Shaping a minibinder against a mycobacterial TetR family regulator

The target was a TetR family transcriptional regulator from Mycobacterium: MSNVLDAISTEHRPVIEQELENRNPALFDELRRTEKPTNEQSDAVIDLLSDALMKTFGPDWVPNDYGLKIERAIDAYLETWPIYR

The starting binder had 93 residues: SEEEKLIAQARIASALLNEYIDQRIAEVDEAKGLSDERLAEMEAKMDVIKKAISDFLAEVENNPENFTYDEAKNIFIGLYKAARNVIYEFRRQ

A model of the two together, with the target as the first chain:
């Protein structure tokens, strides 16, 4: 079965998986057993990644290199799984 | 001086965030194929944030003694977050 995370580009998938495992392992497990996310699951992923991004600001008032990876991963997630309302 | 460093950092960061906003509007428009109406709506929301950036920079330039470095940085991060929230709003669709 191809799960929610398998659809995300290989470049961006690791940072999403890492943050999910660290911050919400239950959601990580759900997404690995699901072919398509619900809007609620996708909202939770975006909120989780956005919170992580905000913690990456250094003394130069920009995200560090990891934060830039998170930012692009958020964009990649939403390209893969739009949240239509 | 510390005040000069704060002003210089606020100027650089504000200029970069304005440029970032413009680049991200173009990226979202290209990715989502925004209608003229949706693009104007996104631009209007970002203009509110650009005004807030301008107001922040003016306050730092005119009254640098009113801020610690960390206080100014935290206000700026809030502006960045506001811009990201607009980006998410228009990418979600």
């Amino acid at each position: 079965m191809s799960n929610v995370l398998d659809a995300i580009s290989t470049e961006h998938r690791p940072v999403i998986e890492q943050e999910l495992e660290n911050r919400n392992p239950a959601l990580f497990d759900e997404l690995r057993r699901t072919e398509k996310p619900t809007n609620e699951q996708s909202d939770a992923v975006i909120d989780l990644l956005s919170d992580a991004l905000m913690k990456t600001f250094g003394p130069d008032w920009v995200p560090n290199d990891y934060g830039l990876k998170i930012e692009r991963a958020i964009d990649a997630y939403l390209e893969t799984w739009p949240i239509y309302r | 001086s510390e005040e000069e460093k704060l002003i210089a950092q606020a100027r650089i960061a504000s200029a970069l965030l304005n440029e970032y906003i413009d680049q991200r509007i173009a990226e979202v428009d290209e990715a989502k194929g925004l209608s003229d109406e949706r693009l104007a709506e996104m631009e209007a929301k970002m203009d509110v944030i650009k005004k807030a950036i301008s107001d922040f920079l003016a306050e730092v330039e005119n009254n640098p003694e009113n801020f610690t470095y960390d206080e100014a940085k935290n206000i700026f991060i809030g502006l960045y977050k506001a811009a990201r929230n607009v980006i998410y709003e228009f990418r979600r669709q």

The site had three parts. A target loop presented Trp61 to the binder's first and third helices. Target Glu71 and Asp75 offered negative charge, and target Ile46, Ile74, Leu78 and Ile83 formed a nonpolar patch by the binder's C-terminal end. Nothing was measured in a laboratory; every structure and outcome was computed. Each trial began from the best design so far, the parent sequence.

The first trial, Ala72Arg, replaced a small binder residue resting against target Trp61. Following this substitution, predicted binding was greatly reduced. Arginine still touched the tryptophan, but binder Ala10 no longer did, suggesting that the long side chain disturbed a snug pocket.

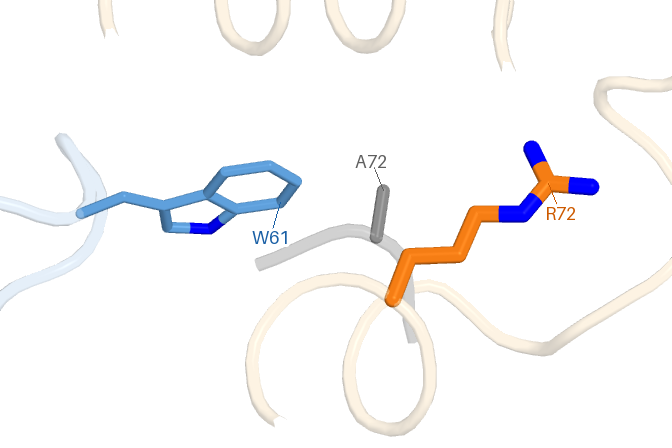
Ala72Arg beside target Trp61, with the old side chain gray, the new one orange and the target blue. Each close-up shows one of several predicted models, with close polar atoms joined by dashes; the discussion ignores those that don't recur across predictions.

The second trial combined Gln9Tyr, Tyr20His and Ile77Trp. Glutamine had contacted target Asp60 and Trp61, tyrosine had hydrogen-bonded to target Glu71, and isoleucine had touched target Phe57. Against the parent sequence, modelled binding was far worse. No reliable bound arrangement emerged, so contacts could not explain why.

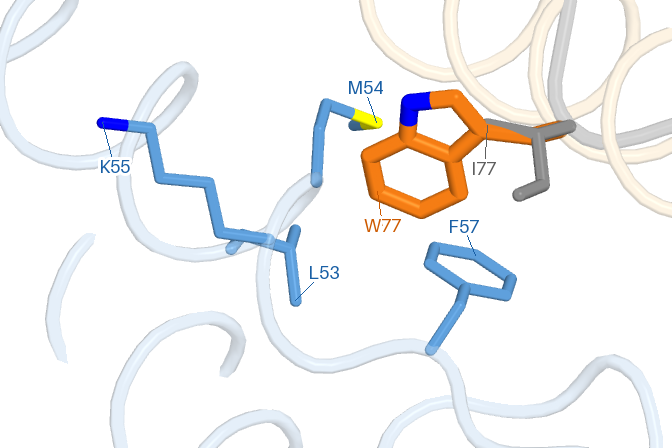
Ile77Trp overlaid on the parent's pose, near target Leu53, Met54, Lys55 and Phe57.

The third trial, Ala13Ile, enlarged another binder residue adjoining target Trp61. For this variant, predicted binding was lower. Isoleucine kept the contact while binder Ala10 and Phe56 lost theirs, so its branched side chain probably crowded the ring.

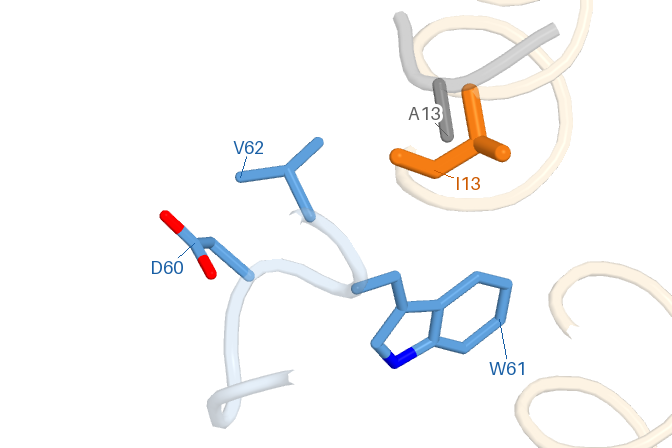
Ala13Ile with target Asp60, Trp61 and Val62.

The fourth trial joined Tyr20Asn, Ala72Gln and Arg92His, whose original residues met target Glu71, Trp61, and Leu78 and Ile83, respectively. The predicted effect was to weaken binding sharply. Asparagine lost hold of the target, glutamine stayed against Trp61, and histidine touched target Leu78 and Glu79 but not Ile83. Any of the three could have contributed.

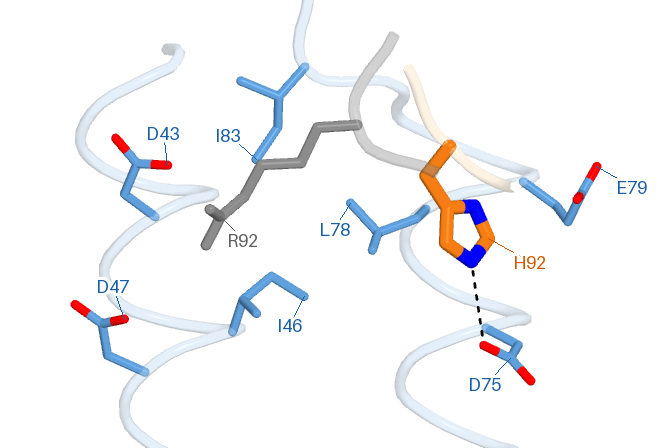
Arg92His with target residues including Leu78, Glu79 and Ile83.

The fifth trial, Arg92Ala, shortened a residue that lay against target Leu78 and Ile83 and shared a backbone hydrogen bond with the latter. This was predicted to leave the binder far better able to bind, and it was carried forward. Alanine kept both interactions with Ile83, while binder Tyr88 reached target Leu78 and binder Ile77 reached target Met54. A small, uncharged residue may have let the helix settle against the nonpolar surface.

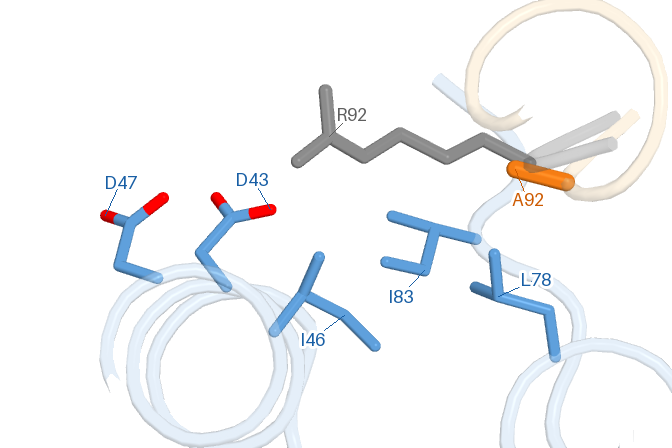
Arg92Ala with target residues including Ile46, Leu78 and Ile83.

The sixth trial combined Phe76His, Arg84Leu and Tyr88His. Phenylalanine had touched target Trp61, arginine had formed salt bridges with target Glu71 and Asp75, and tyrosine had covered the nonpolar patch and target Ser50. Following these substitutions, predicted binding was enhanced, and all three entered the parent sequence. Binder His76 added a hydrogen bond to the backbone of target Trp61, Leu84 met target Leu53, and His88 stayed on the patch. The new contacts may have outweighed the lost salt bridges, though no substitution was tested alone.

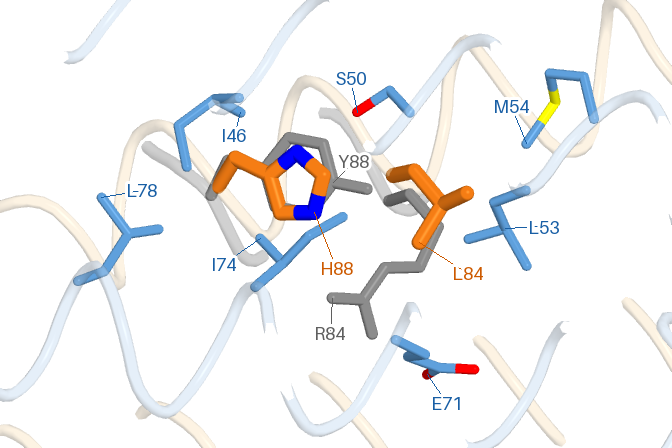
Tyr88His and Arg84Leu with target residues including Ile46, Leu53, Glu71 and Ile74.

The seventh trial made Arg24Asn, His88Tyr and Ala92Asp. Arginine had paired with target Glu71 and Asp75, and the other two had rested on the nonpolar patch. For this combination, computed binding was much lower. Tyrosine kept the histidine's contacts, but asparagine lost the salt bridges, and aspartate lost the backbone bond to target Ile83. Both losses plausibly mattered.

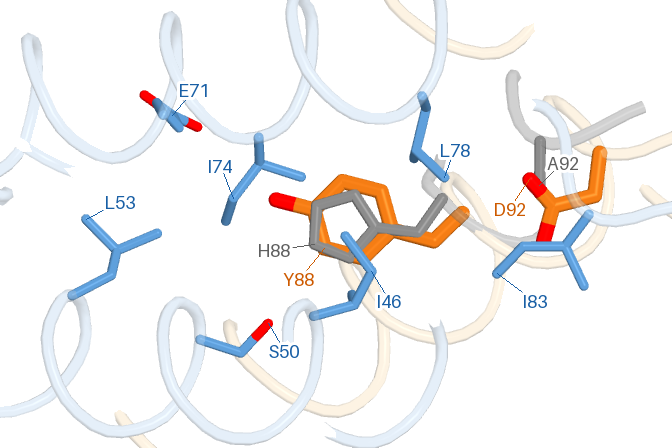
His88Tyr and Ala92Asp with target residues including Ile46, Ile74, Leu78 and Ile83.

The eighth trial, Ile87Val, trimmed a binder residue with no consistent target contact. It did essentially nothing to predicted binding and was not kept. Valine also stayed clear of the target, which probably explained the indifference.

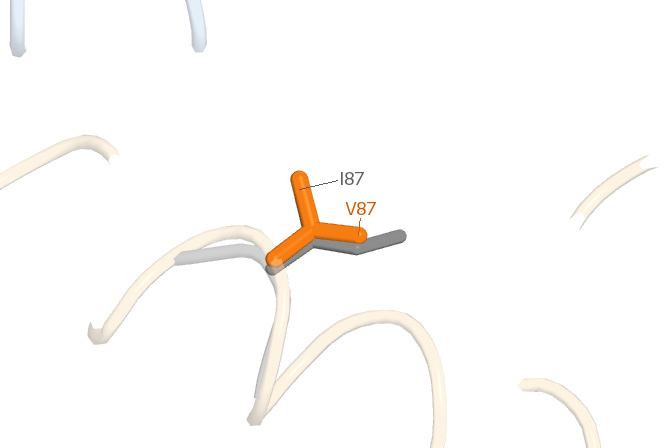
Ile87Val, with no target residue close enough to draw.

The ninth trial, Ala72Gly, removed a methyl group touching target Trp61. The binder was expected to remain about as able to bind, and alanine stayed. Glycine only grazed the ring, while binder Phe56 regained contact with it. Smallness seemed to matter more here than the methyl itself.

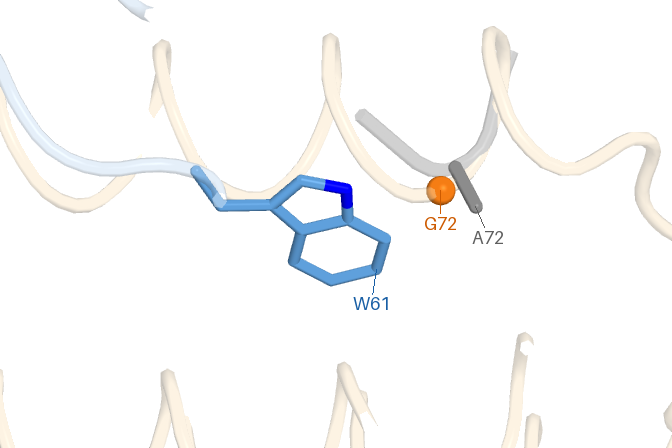
Ala72Gly beside target Trp61.

The tenth trial, Asn63His, changed a binder loop residue that made no lasting contact with the target. Afterwards, predicted binding was essentially unaltered, and the parent sequence stood. Histidine found no partner either, as one might expect outside the interface.

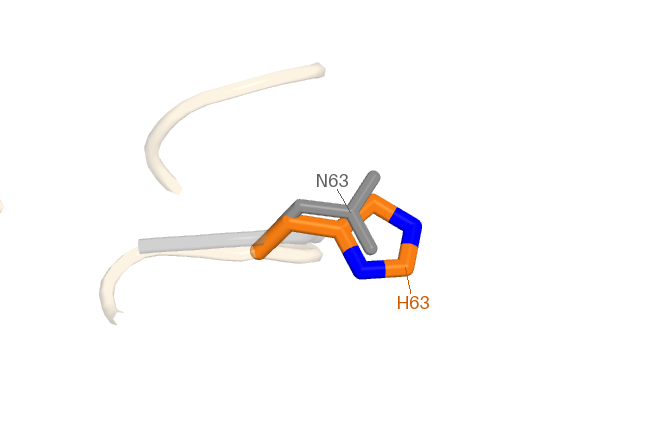
Asn63His, with no target residue within drawing range.

The eleventh trial combined Ala13Gly, Arg24Gln and Arg91Glu. Alanine had touched target Trp61, both arginines had paired with target Asp75, and binder Arg24 also with target Glu71. Compared with the parent sequence, modelled binding was worse. Glycine lost its contact, glutamine only brushed Glu71, and glutamate placed negative charge beside Asp75. Trading attraction for repulsion was a likely contributor.

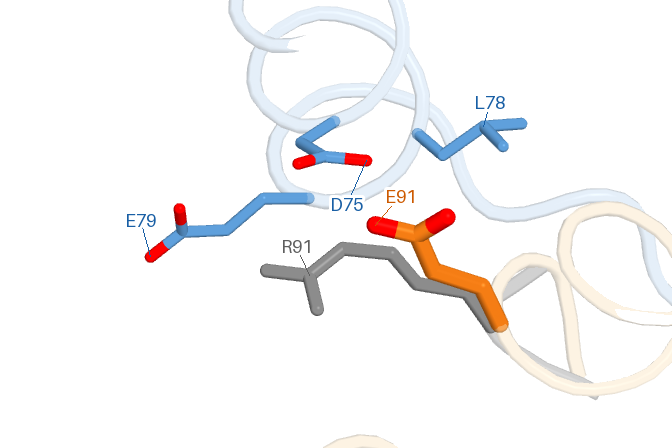
Arg91Glu with target Asp75, Leu78 and Glu79.

The twelfth trial, Lys73Leu, replaced a lysine that touched target Phe57 and Trp61 and hydrogen-bonded to the target backbone at Phe57 and Gly58. Predicted binding held about steady, and lysine was retained. Leucine kept only the Trp61 contact, suggesting that those hydrogen bonds brought little net benefit.

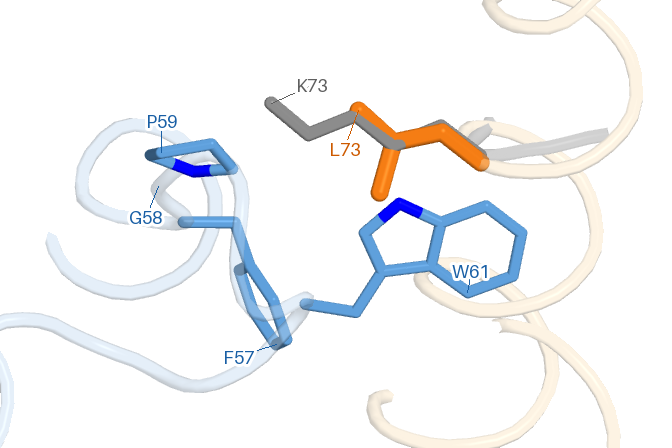
Lys73Leu with target Phe57, Gly58, Pro59 and Trp61.

The thirteenth trial, Arg24Tyr, changed only the arginine bridging target Glu71 and Asp75. Its computed effect was to reduce binding. Tyrosine touched Glu71 and hydrogen-bonded to it, but the salt bridges were gone. A neutral donor apparently could not replace positive charge beside these two acids.

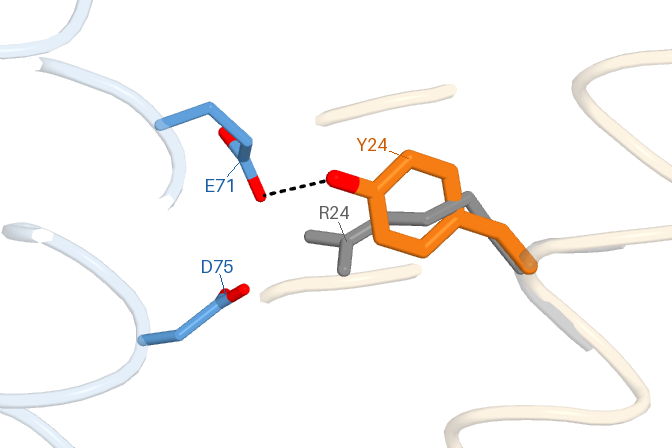
Arg24Tyr with target Glu71 and Asp75.

The fourteenth trial made Asn63His, Leu84Gln and Ala92Arg. Asparagine had lacked a regular partner, leucine had met target Leu53, and alanine target Leu78 and Ile83. The variant was predicted to be less able to bind. Histidine remained unengaged, and glutamine exchanged the leucine's contact for a hydrogen bond to target Glu71, which lost its salt bridge to binder Arg24. The new arginine paired with target Asp43 but approached the like charge of target Arg85. The added polar contacts apparently did not repay their cost.

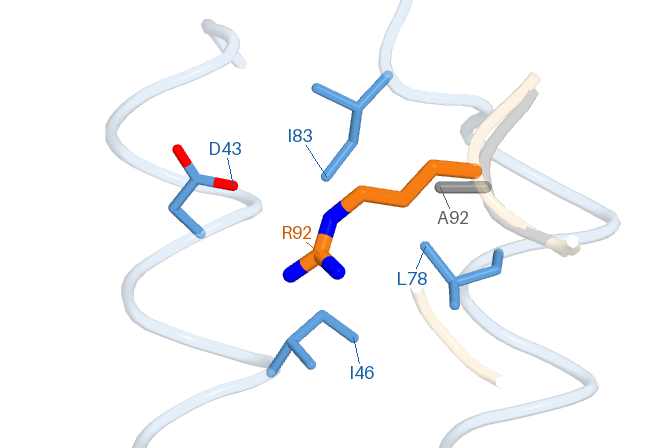
Ala92Arg with target Asp43, Ile46, Leu78 and Ile83.

The fifteenth trial combined Glu19Ala, Ala83Met and His88Ile. Only the histidine had consistently touched the target, at Ile46, Ile74 and Leu78. Following these substitutions, predicted binding was enhanced, and all three were carried forward. Isoleucine met the same partners, methionine skimmed target Glu71, and alanine made no stable contact. Binder Tyr80 also regained a hydrogen bond to Glu71. Isoleucine plausibly suited the nonpolar patch better, but the gain belonged to the combination.

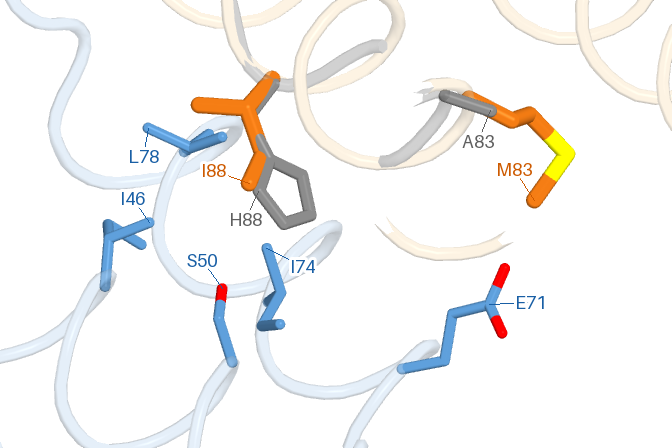
His88Ile and Ala83Met with target Ile46, Ser50, Glu71, Ile74 and Leu78.

The sixteenth trial made Ala10Trp, His76Trp and Ile77Leu. Alanine and histidine had flanked target Trp61, the histidine also bonding to its backbone, and isoleucine had touched target Met54 and Phe57. Against the parent sequence, modelled binding was worse. The replacements kept those contacts, but binder Gln9, Ala72 and Lys73 each lost some contact with the target loop. Two added tryptophans may have overfilled the pocket.

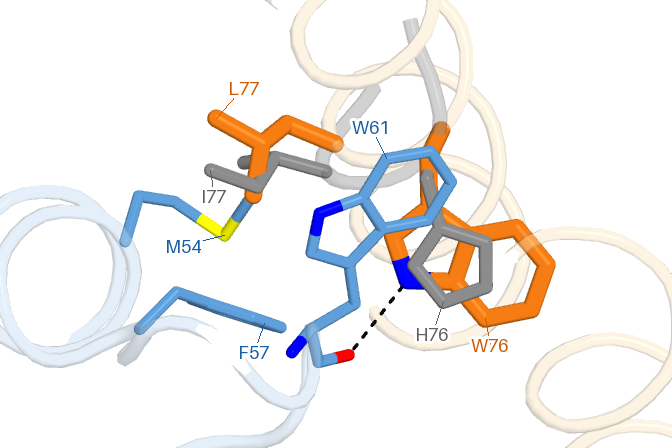
Ile77Leu and His76Trp with target Met54, Phe57 and Trp61.

The best design came from the fifteenth trial and was predicted to bind far better than the start, with a confidently modelled interface. It carried Glu19Ala, Phe76His, Ala83Met, Arg84Leu, Tyr88Ile and Arg92Ala.

Its sequence was: SEEEKLIAQARIASALLNAYIDQRIAEVDEAKGLSDERLAEMEAKMDVIKKAISDFLAEVENNPENFTYDEAKNIHIGLYKAMLNVIIEFRAQ

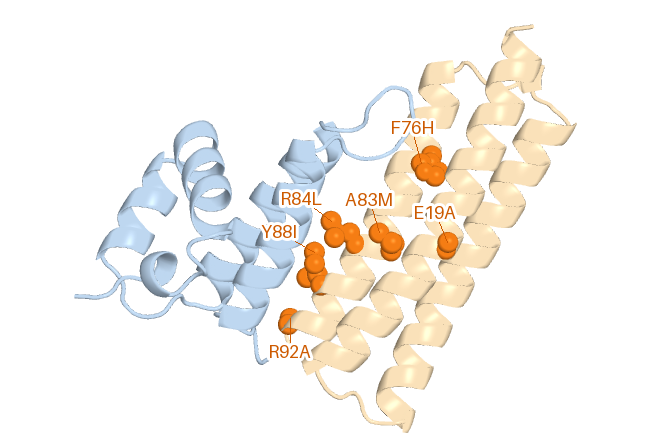
The final complex, with the target pale blue, the binder pale orange and side chains that differ from the start as orange spheres.

What did this target want from a binder? The predictions favored a close-fitting pocket around target Trp61, with small residues at binder positions 13 and 72, and probably 10. In the best design, binder His76 also bonded to that loop's backbone, while Ile77 and Tyr80 lay against target Phe57. Opposite target Glu71 and Asp75, the predictions favored arginine at binder position 24 and, less certainly, 91. Toward the end of the third helix, they favored alanine at 92 and, within combinations, leucine at 84 and isoleucine at 88. They argued against extra bulk around the tryptophan, losing the positive charge at 24, and placing a large or charged side chain at 92.